# An antibody against a helix-turn-helix protein, side chain by side chain

The starting design was an antibody Fv set against a helix-turn-helix domain-containing protein from Morganellaceae, with its heavy-chain loops around a target loop and its light chain beside the neighboring helix. All structures and binding effects described here came from computer prediction, not from experiments.

Target sequence: MNIGRALDICLERRRMSKSELARLSTLSKSYLTRLTNNERVPNLETLEKICHALNVPLSIFIFLSSDNSEIENISQSLKDKMDGILQELLEEDDEIQLPK

Starting design: VH: EVQLVESGGGLVQPGGSLRLSCAASGFTLSFYLMHWVRQAPGKGLEWVASIMAFFSSTSYADSVKGRFTISADTSKNTAYLQMNSLRAEDTAVYYCAREAGDYDSDDPDGDYILYWGQGTLVTVSS VL: DIQMTQSPSSLSASVGDRVTITCRASQSIDDELAWYQQKPGKAPKLLIYSASSLQSGVPSRFSGSRSGTDFTLTISSLQPEDFATYYCQQYYGKARTFGQGTKVEIK

Folding the sequences together gives this model.
Amino acid sequence: MNIGRALDICLERRRMSKSELARLSTLSKSYLTRLTNNERVPNLETLEKICHALNVPLSIFIFLSSDNSEIENISQSLKDKMDGILQELLEEDDEIQLPK
Amino acid sequence: EVQLVESGGGLVQPGGSLRLSCAASGFTLSFYLMHWVRQAPGKGLEWVASIMAFFSSTSYADSVKGRFTISADTSKNTAYLQMNSLRAEDTAVYYCAREAGDYDSDDPDGDYILYWGQGTLVTVSS
Amino acid sequence: DIQMTQSPSSLSASVGDRVTITCRASQSIDDELAWYQQKPGKAPKLLIYSASSLQSGVPSRFSGSRSGTDFTLTISSLQPEDFATYYCQQYYGKARTFGQGTKVEIK
Repeated sequence: MNIGRALDICLERRRMSKSELARLSTLSKSYLTRLTNNERVPNLETLEKICHALNVPLSIFIFLSSDNSEIENISQSLKDKMDGILQELLEEDDEIQLPK
Repeated sequence: EVQLVESGGGLVQPGGSLRLSCAASGFTLSFYLMHWVRQAPGKGLEWVASIMAFFSSTSYADSVKGRFTISADTSKNTAYLQMNSLRAEDTAVYYCAREAGDYDSDDPDGDYILYWGQGTLVTVSS
Repeated sequence: DIQMTQSPSSLSASVGDRVTITCRASQSIDDELAWYQQKPGKAPKLLIYSASSLQSGVPSRFSGSRSGTDFTLTISSLQPEDFATYYCQQYYGKARTFGQGTKVEIK
């Protein structure tokens, strides 16, 4: 499992800095840096705050954090469908159902 | 109660190897950032290495890179420091330490060290 | 790596004195600095975290402050149990570097 990779992917796709995510999630930039370094294990509530601020469903975030060995037994067709869904969700620009 | 107990220190010749153990109790080791910190006789504290076992994430001081390996066995709730190619300047008391962070709390901060073991002495001498 | 320059290396003081110890970081570390006390033959004990927050159970005569990259530990009225060596540590970077230490001795 690689939480740091998932976080970096989401930040890049949202064109969001760690500083902006820190402000939106009410977490410190230092804590988010530890997450990107895989030096902290976030609890569920913290993950929910982060995903809410990123506008990414928690289930998608967890899938992005998965290693190839964790999904090794999934058929290539299902992997391709998941990748398509992830691209569509992560390429949704700027909108809009961001909770306040 | 959080407890850290180091073991495995002793006398070793230069160029030799030694493995230190840190037995943890009162918490699940794999969810916390663990550290090794050393102190040469009459000298200050020096950070050596860190591990977040859940992610297998490690970091090392420049003075030990390539010679020391930090690891963990989650089934034994124990961290290790494998020390190879030992030098006289590696002579120190080695402390195991844990960050203050509380995995179960609403406050995810706490990267500073709060808990220390008693230390184990490593002497590198001919 | 972030270097911590601690001063003085030692000082002599009497019970009741006000003692000030400083650490300077080689770069910005926000408030991510801790102060530790260590007595001979013992593991370090946390006094201050986040530059100025007092750890539970630590007497209120200990305080910490920050000005930019300069950090200060102050003991307002030195007690007999405060004769020890003090270390700062930054935890901003991956390398969790310590200052060189300050030995506080009986005058």

Residues are numbered sequentially along each chain, without an antibody numbering scheme. Heavy-chain CDR-H1 and CDR-H2 lay against the target loop from N38 to V41. CDR-H3 brought acidic side chains to target R34 and R40, while light-chain CDR-L3 offered backbone hydrogen bonds to R34. Each round made substitutions in the current lead and was judged against it.

## CDR-L3 and the target helix

In round 1, light-chain Y92W was predicted to leave binding about the same. The tyrosine's backbone had hydrogen-bonded to target R34, whereas tryptophan made no lasting contact, suggesting that this bond was dispensable. The starting design remained the lead.

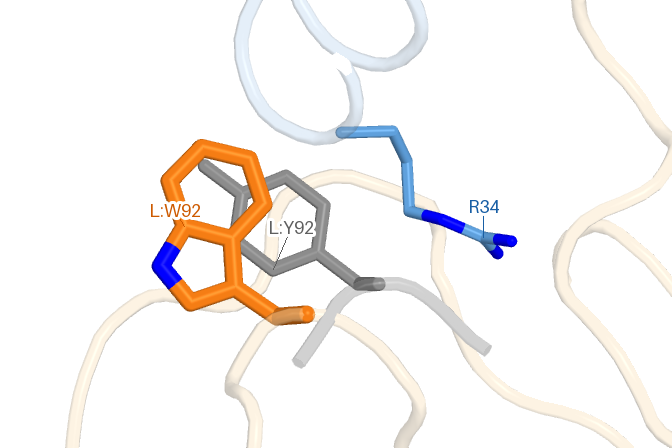
Light-chain Y92W near target R34, with the old side chain gray, the new one orange and target residues blue. The close-ups each come from a single predicted structure, whose polar contacts are dashed; some don't hold up in repeat predictions, and the text doesn't count them.

## The heavy chain around the target loop

Round 2, heavy-chain Y103I+D104Y, was expected to give a stronger binder and became the current lead. Y103 had touched target V41 and N43. In the repositioned complex, I103 rested against R40 and V41 and formed a backbone-to-backbone hydrogen bond with V41. Y104 also reached V41, replacing an aspartate that had only grazed N43, and heavy-chain D107 gained hydrogen bonds to target S28. Surrounding a valine with nonpolar surface plausibly helped, though neither substitution could be credited alone.

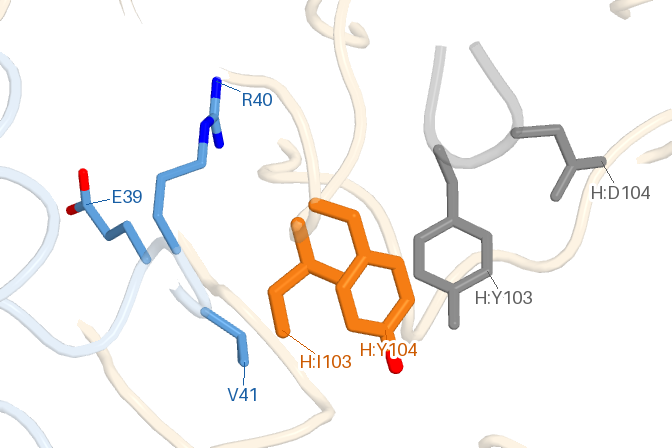
Heavy-chain Y103I+D104Y near target E39, R40 and V41, with the old binder laid onto the new pose.

Heavy-chain F55L, in round 3, made little difference to predicted binding and was not kept. Leucine covered target N38 and V41 as phenylalanine had, so an aromatic ring seemed unnecessary.

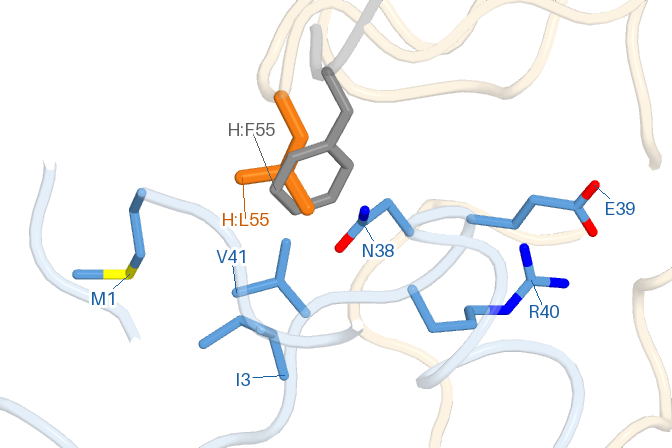
Heavy-chain F55L near target N38, E39, R40 and V41.

Round 4 combined heavy-chain I103Q + light-chain Y92W and was predicted to diminish binding. Polar glutamine only brushed target V41 and P42, losing isoleucine's packing and backbone bond. W92 exchanged the tyrosine's contacts with target K29 and S30 for a backbone bond to R34. Since Y92W had been neutral in the starting design, glutamine was the likelier cause.

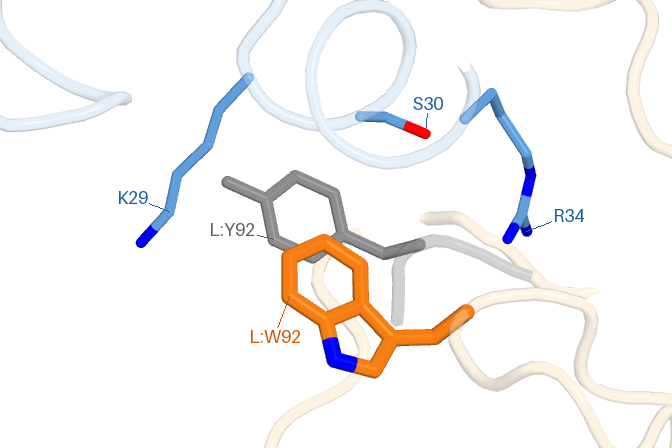
Light-chain Y92W near target K29, S30 and R34.

With heavy-chain L33Y in round 5, the design was expected to be a much weaker binder. Leucine had nestled against target E39, but the tyrosine variant could not be placed reliably. The larger ring may have crowded this spot.

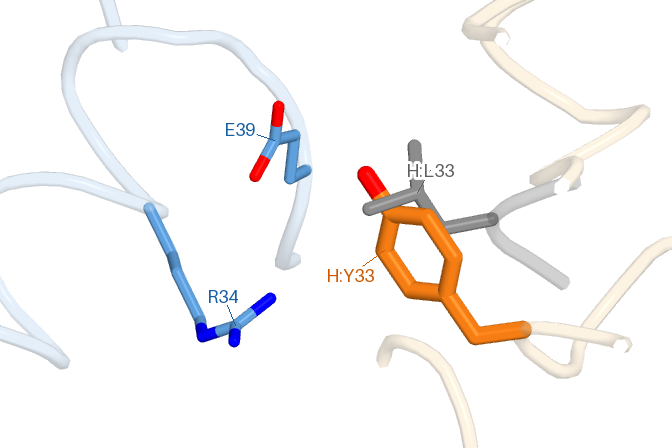
Heavy-chain L33Y near target R34 and E39.

Round 6, heavy-chain I103Y+S105T, was predicted to diminish binding. The restored tyrosine touched target V41 but lacked isoleucine's R40 contact and backbone bond. T105, like serine, only skimmed R40, and heavy-chain D107 let go of target S28. This fitted a preference for isoleucine at 103, although threonine could have contributed.

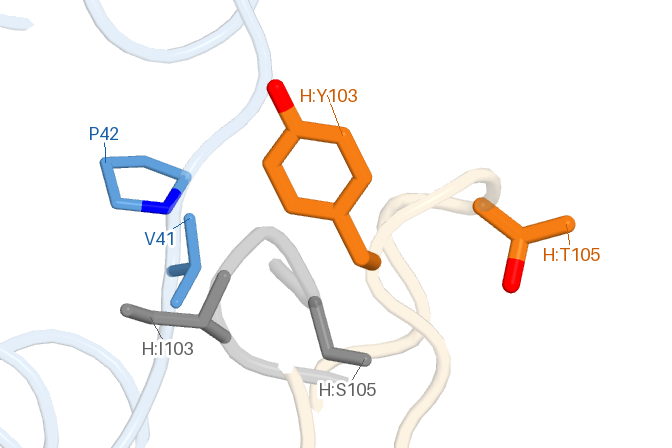
Heavy-chain I103Y+S105T near target V41 and P42, with the old binder laid onto the new pose.

For heavy-chain F55L+I103M in round 7, predicted binding held steady, and the lead stayed. L55 spread along target N38 through V41. M103 lost isoleucine's packing but kept the backbone bond to V41, hinting that this bond mattered more than the exact side-chain shape.

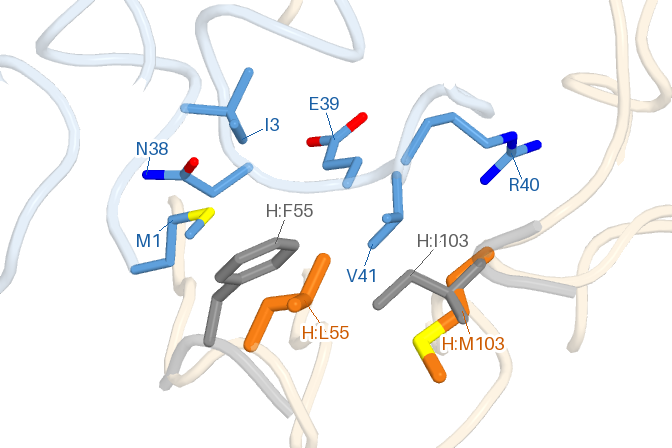
Heavy-chain F55L+I103M near target N38, E39, R40 and V41.

Round 8's heavy-chain F55L+E99D was also expected to bind about as well as the lead and was set aside. L55 added target E39 to its contacts. The shorter D99 lost glutamate's salt bridge to target R40, and light-chain R96 lost its bridge to target E39. Neither charge pair appeared essential.

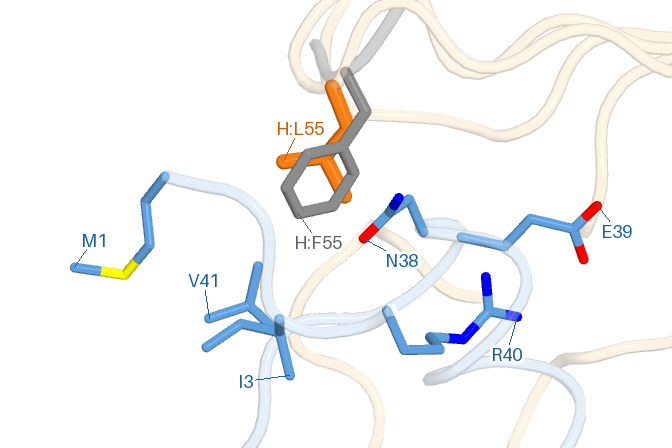
Heavy-chain F55L near target N38, E39, R40 and V41.

## Both chains along the helix and loop

In round 9, heavy-chain S57I + light-chain Y92Q was predicted to diminish binding sharply. Serine had hydrogen-bonded to the backbone of target N37 and touched N38; isoleucine, lacking a hydroxyl, hardly reached either. Q92 traded contacts with target K29 and S30 for a backbone bond to R34. Losing serine's close polar fit was a plausible cause, but the two effects could not be separated.

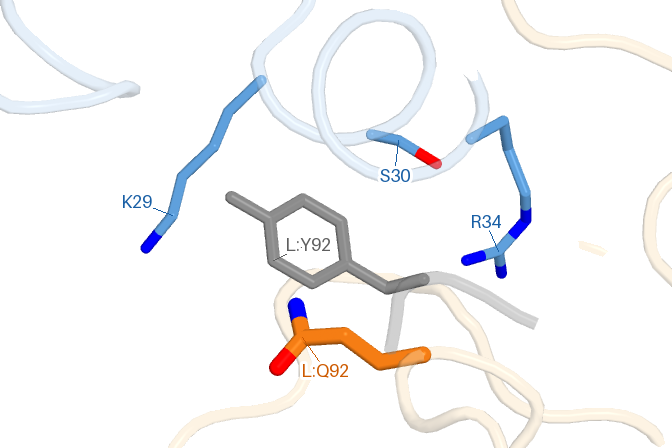
Light-chain Y92Q near target K29, S30 and R34.

Heavy-chain I103T alone, in round 10, was expected to make a weaker binder. Threonine is branched like isoleucine but smaller and more polar. It made only glancing contact with target V41, losing both the backbone bond and the R40 packing. Nonpolar bulk may help hold this stretch of backbone in place.

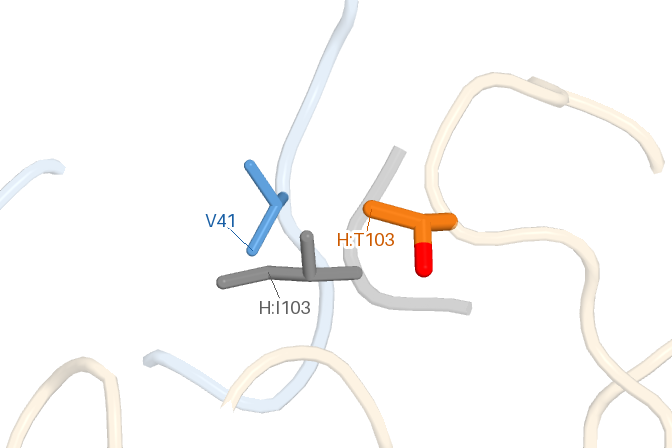
Heavy-chain I103T near target V41, with the old binder laid onto the new pose.

Round 11 paired heavy-chain D102E + light-chain E32R, and predicted binding fell. E102 gained a backbone bond to target R40, which aspartate had only grazed, while R32 kept glutamate's hydrogen bond to target S30. Those contacts did not explain the decline. Elsewhere, heavy-chain E99 lost its bridge to R40 and heavy-chain D107 its bond to the backbone of target S28.

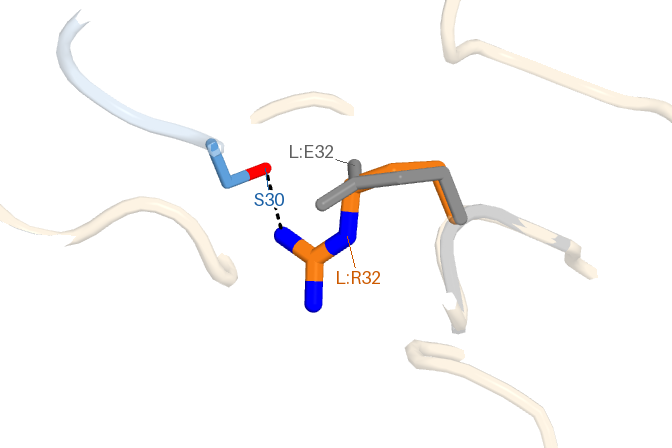
Light-chain E32R near target S30, with the old binder laid onto the new pose.

Heavy-chain M52L+S105R, in round 12, was expected to be a far weaker binder. M52 had lain against target E39, with S105 at the fringe of Y31 and R40. No dependable pose emerged for the variant. Branching at 52 or a positive charge near target R40 might have been responsible.

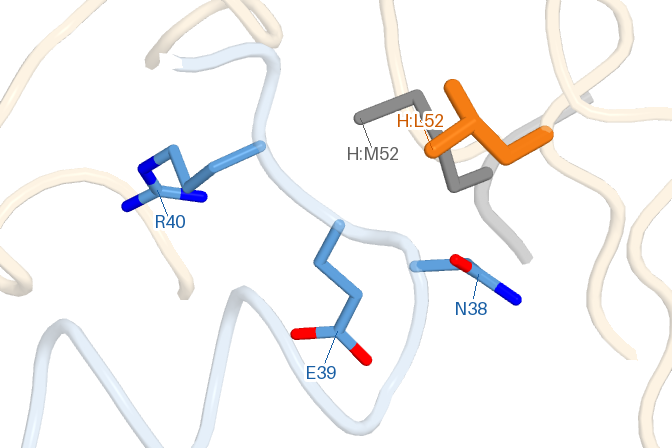
Heavy-chain M52L near target N38, E39 and R40.

Round 13, heavy-chain S57H + light-chain Y92K, was likewise predicted to diminish binding greatly. The variant's placement was too uncertain to show what replaced serine's bond to target N37 or tyrosine's contacts with K29 and S30. Histidine may have been too bulky, or lysine repelled by K29.

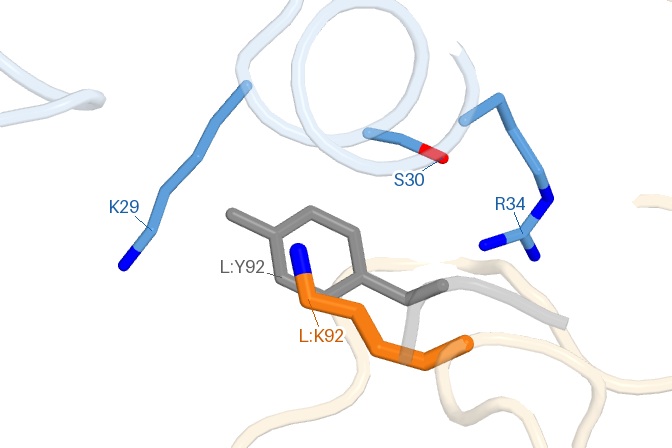
Light-chain Y92K near target K29, S30 and R34.

## The target's R34 and R40 and their neighbors

In round 14, heavy-chain D111M was predicted to boost binding and became the current lead. Aspartate had formed salt bridges with target R34 and R40. Methionine instead lay across S30, Y31 and R34, with a backbone bond to R34, while the backbones of heavy-chain S105, D109 and G110 gained hydrogen bonds to R40. Covering the helix with a flexible nonpolar side chain apparently outweighed the salt bridges, perhaps because burying a charge means giving up favorable contact with water.

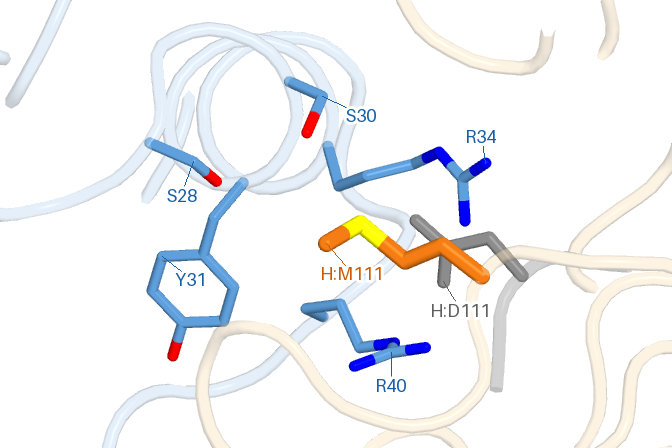
Heavy-chain D111M near target S28, S30, Y31, R34 and R40.

Round 15, heavy-chain F55L+S105H, was expected to yield a stronger binder still, and both substitutions were carried forward. L55 added target E39 to its N38 and V41 contacts, and H105 retained serine's backbone bond to R40. Heavy-chain E99 regained its bridge to R40, while heavy-chain D106 and P108 settled against target Y31 and S28. F55L's earlier neutrality pointed toward histidine, but neither was tested alone in this lead.

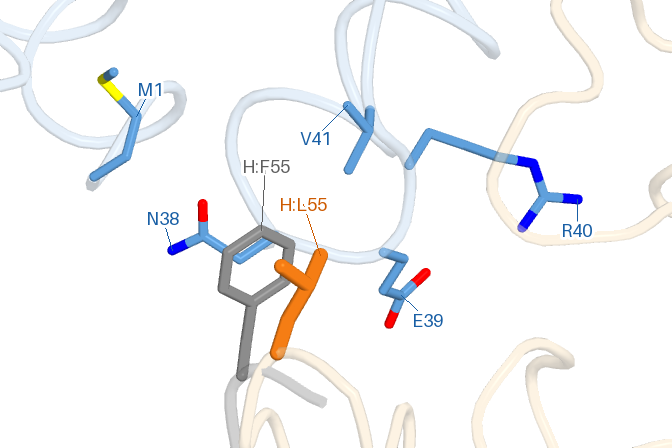
Heavy-chain F55L near target N38, E39, R40 and V41.

Heavy-chain L33Y+M111D, in round 16, was predicted to diminish binding severely. D111 recovered its salt bridges to target R34 and R40 but gave up methionine's cover of the helix. Y33 hydrogen-bonded to the backbone of target E39 and touched R40. The antibody moved, however, and heavy-chain M52, L55 and S57 lost contacts with target E39, N38 and N37, respectively. Both substitutions probably contributed.

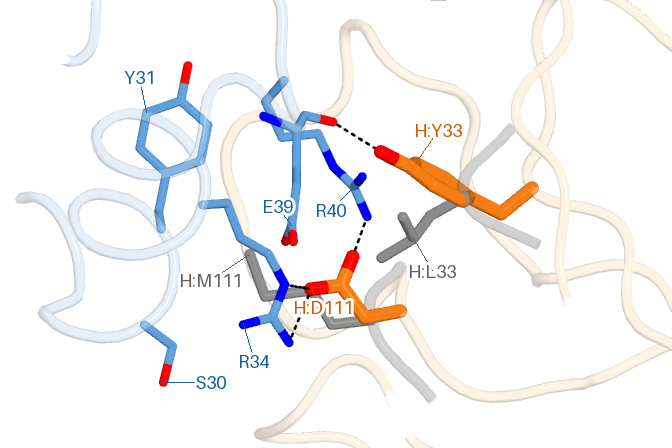
Heavy-chain L33Y+M111D near target S30, Y31, R34, E39 and R40.

In round 17, heavy-chain L33Y on its own was expected to produce a much weaker binder. Leucine's contact with target E39 again gave way to an unresolved pose. Even with M111 present, tyrosine seemed a poor fit.

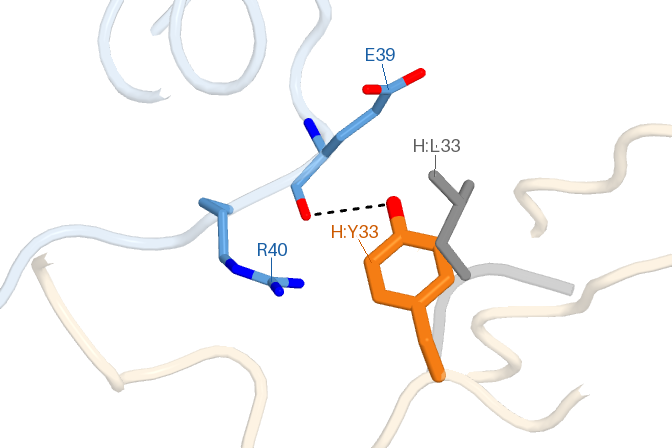
Heavy-chain L33Y near target E39 and R40.

## The interface as a whole

The best design was the round 15 lead, carrying heavy-chain F55L+Y103I+D104Y+S105H+D111M. It was expected to be a far stronger binder than the starting design, although its modelled interface was only moderately certain.

Final design: VH: EVQLVESGGGLVQPGGSLRLSCAASGFTLSFYLMHWVRQAPGKGLEWVASIMAFLSSTSYADSVKGRFTISADTSKNTAYLQMNSLRAEDTAVYYCAREAGDIYHDDPDGMYILYWGQGTLVTVSS VL: DIQMTQSPSSLSASVGDRVTITCRASQSIDDELAWYQQKPGKAPKLLIYSASSLQSGVPSRFSGSRSGTDFTLTISSLQPEDFATYYCQQYYGKARTFGQGTKVEIK

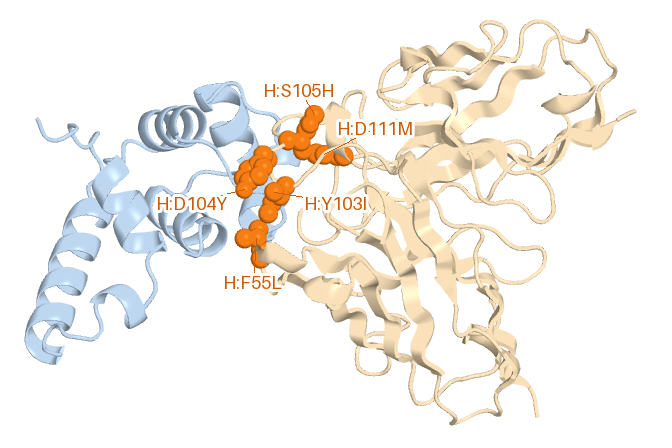
The final complex, with the target pale blue, the binder pale orange and side chains that differ from the start as orange spheres.

The predictions favored nonpolar cover for two parts of the target, supported by backbone hydrogen bonds. At target R40 and V41, they favored isoleucine at heavy-chain 103, with methionine apparently tolerated, alongside Y104 and H105. Over target S30, Y31 and R34, they preferred methionine to aspartate at heavy-chain 111. Along target N37 to E39, they supported keeping the compact heavy-chain L33, flexible M52 and small, polar S57, with either leucine or phenylalanine at 55.

The predictions argued against tyrosine at heavy-chain 33 and polar side chains at 103. With less certainty, since these changes came in pairs, they also disfavored bulk at heavy-chain 57 and new positive charges at heavy-chain 105 or light-chain 32 and 92. Around this target's arginines, close packing and backbone bonds appeared to count for more than salt bridges.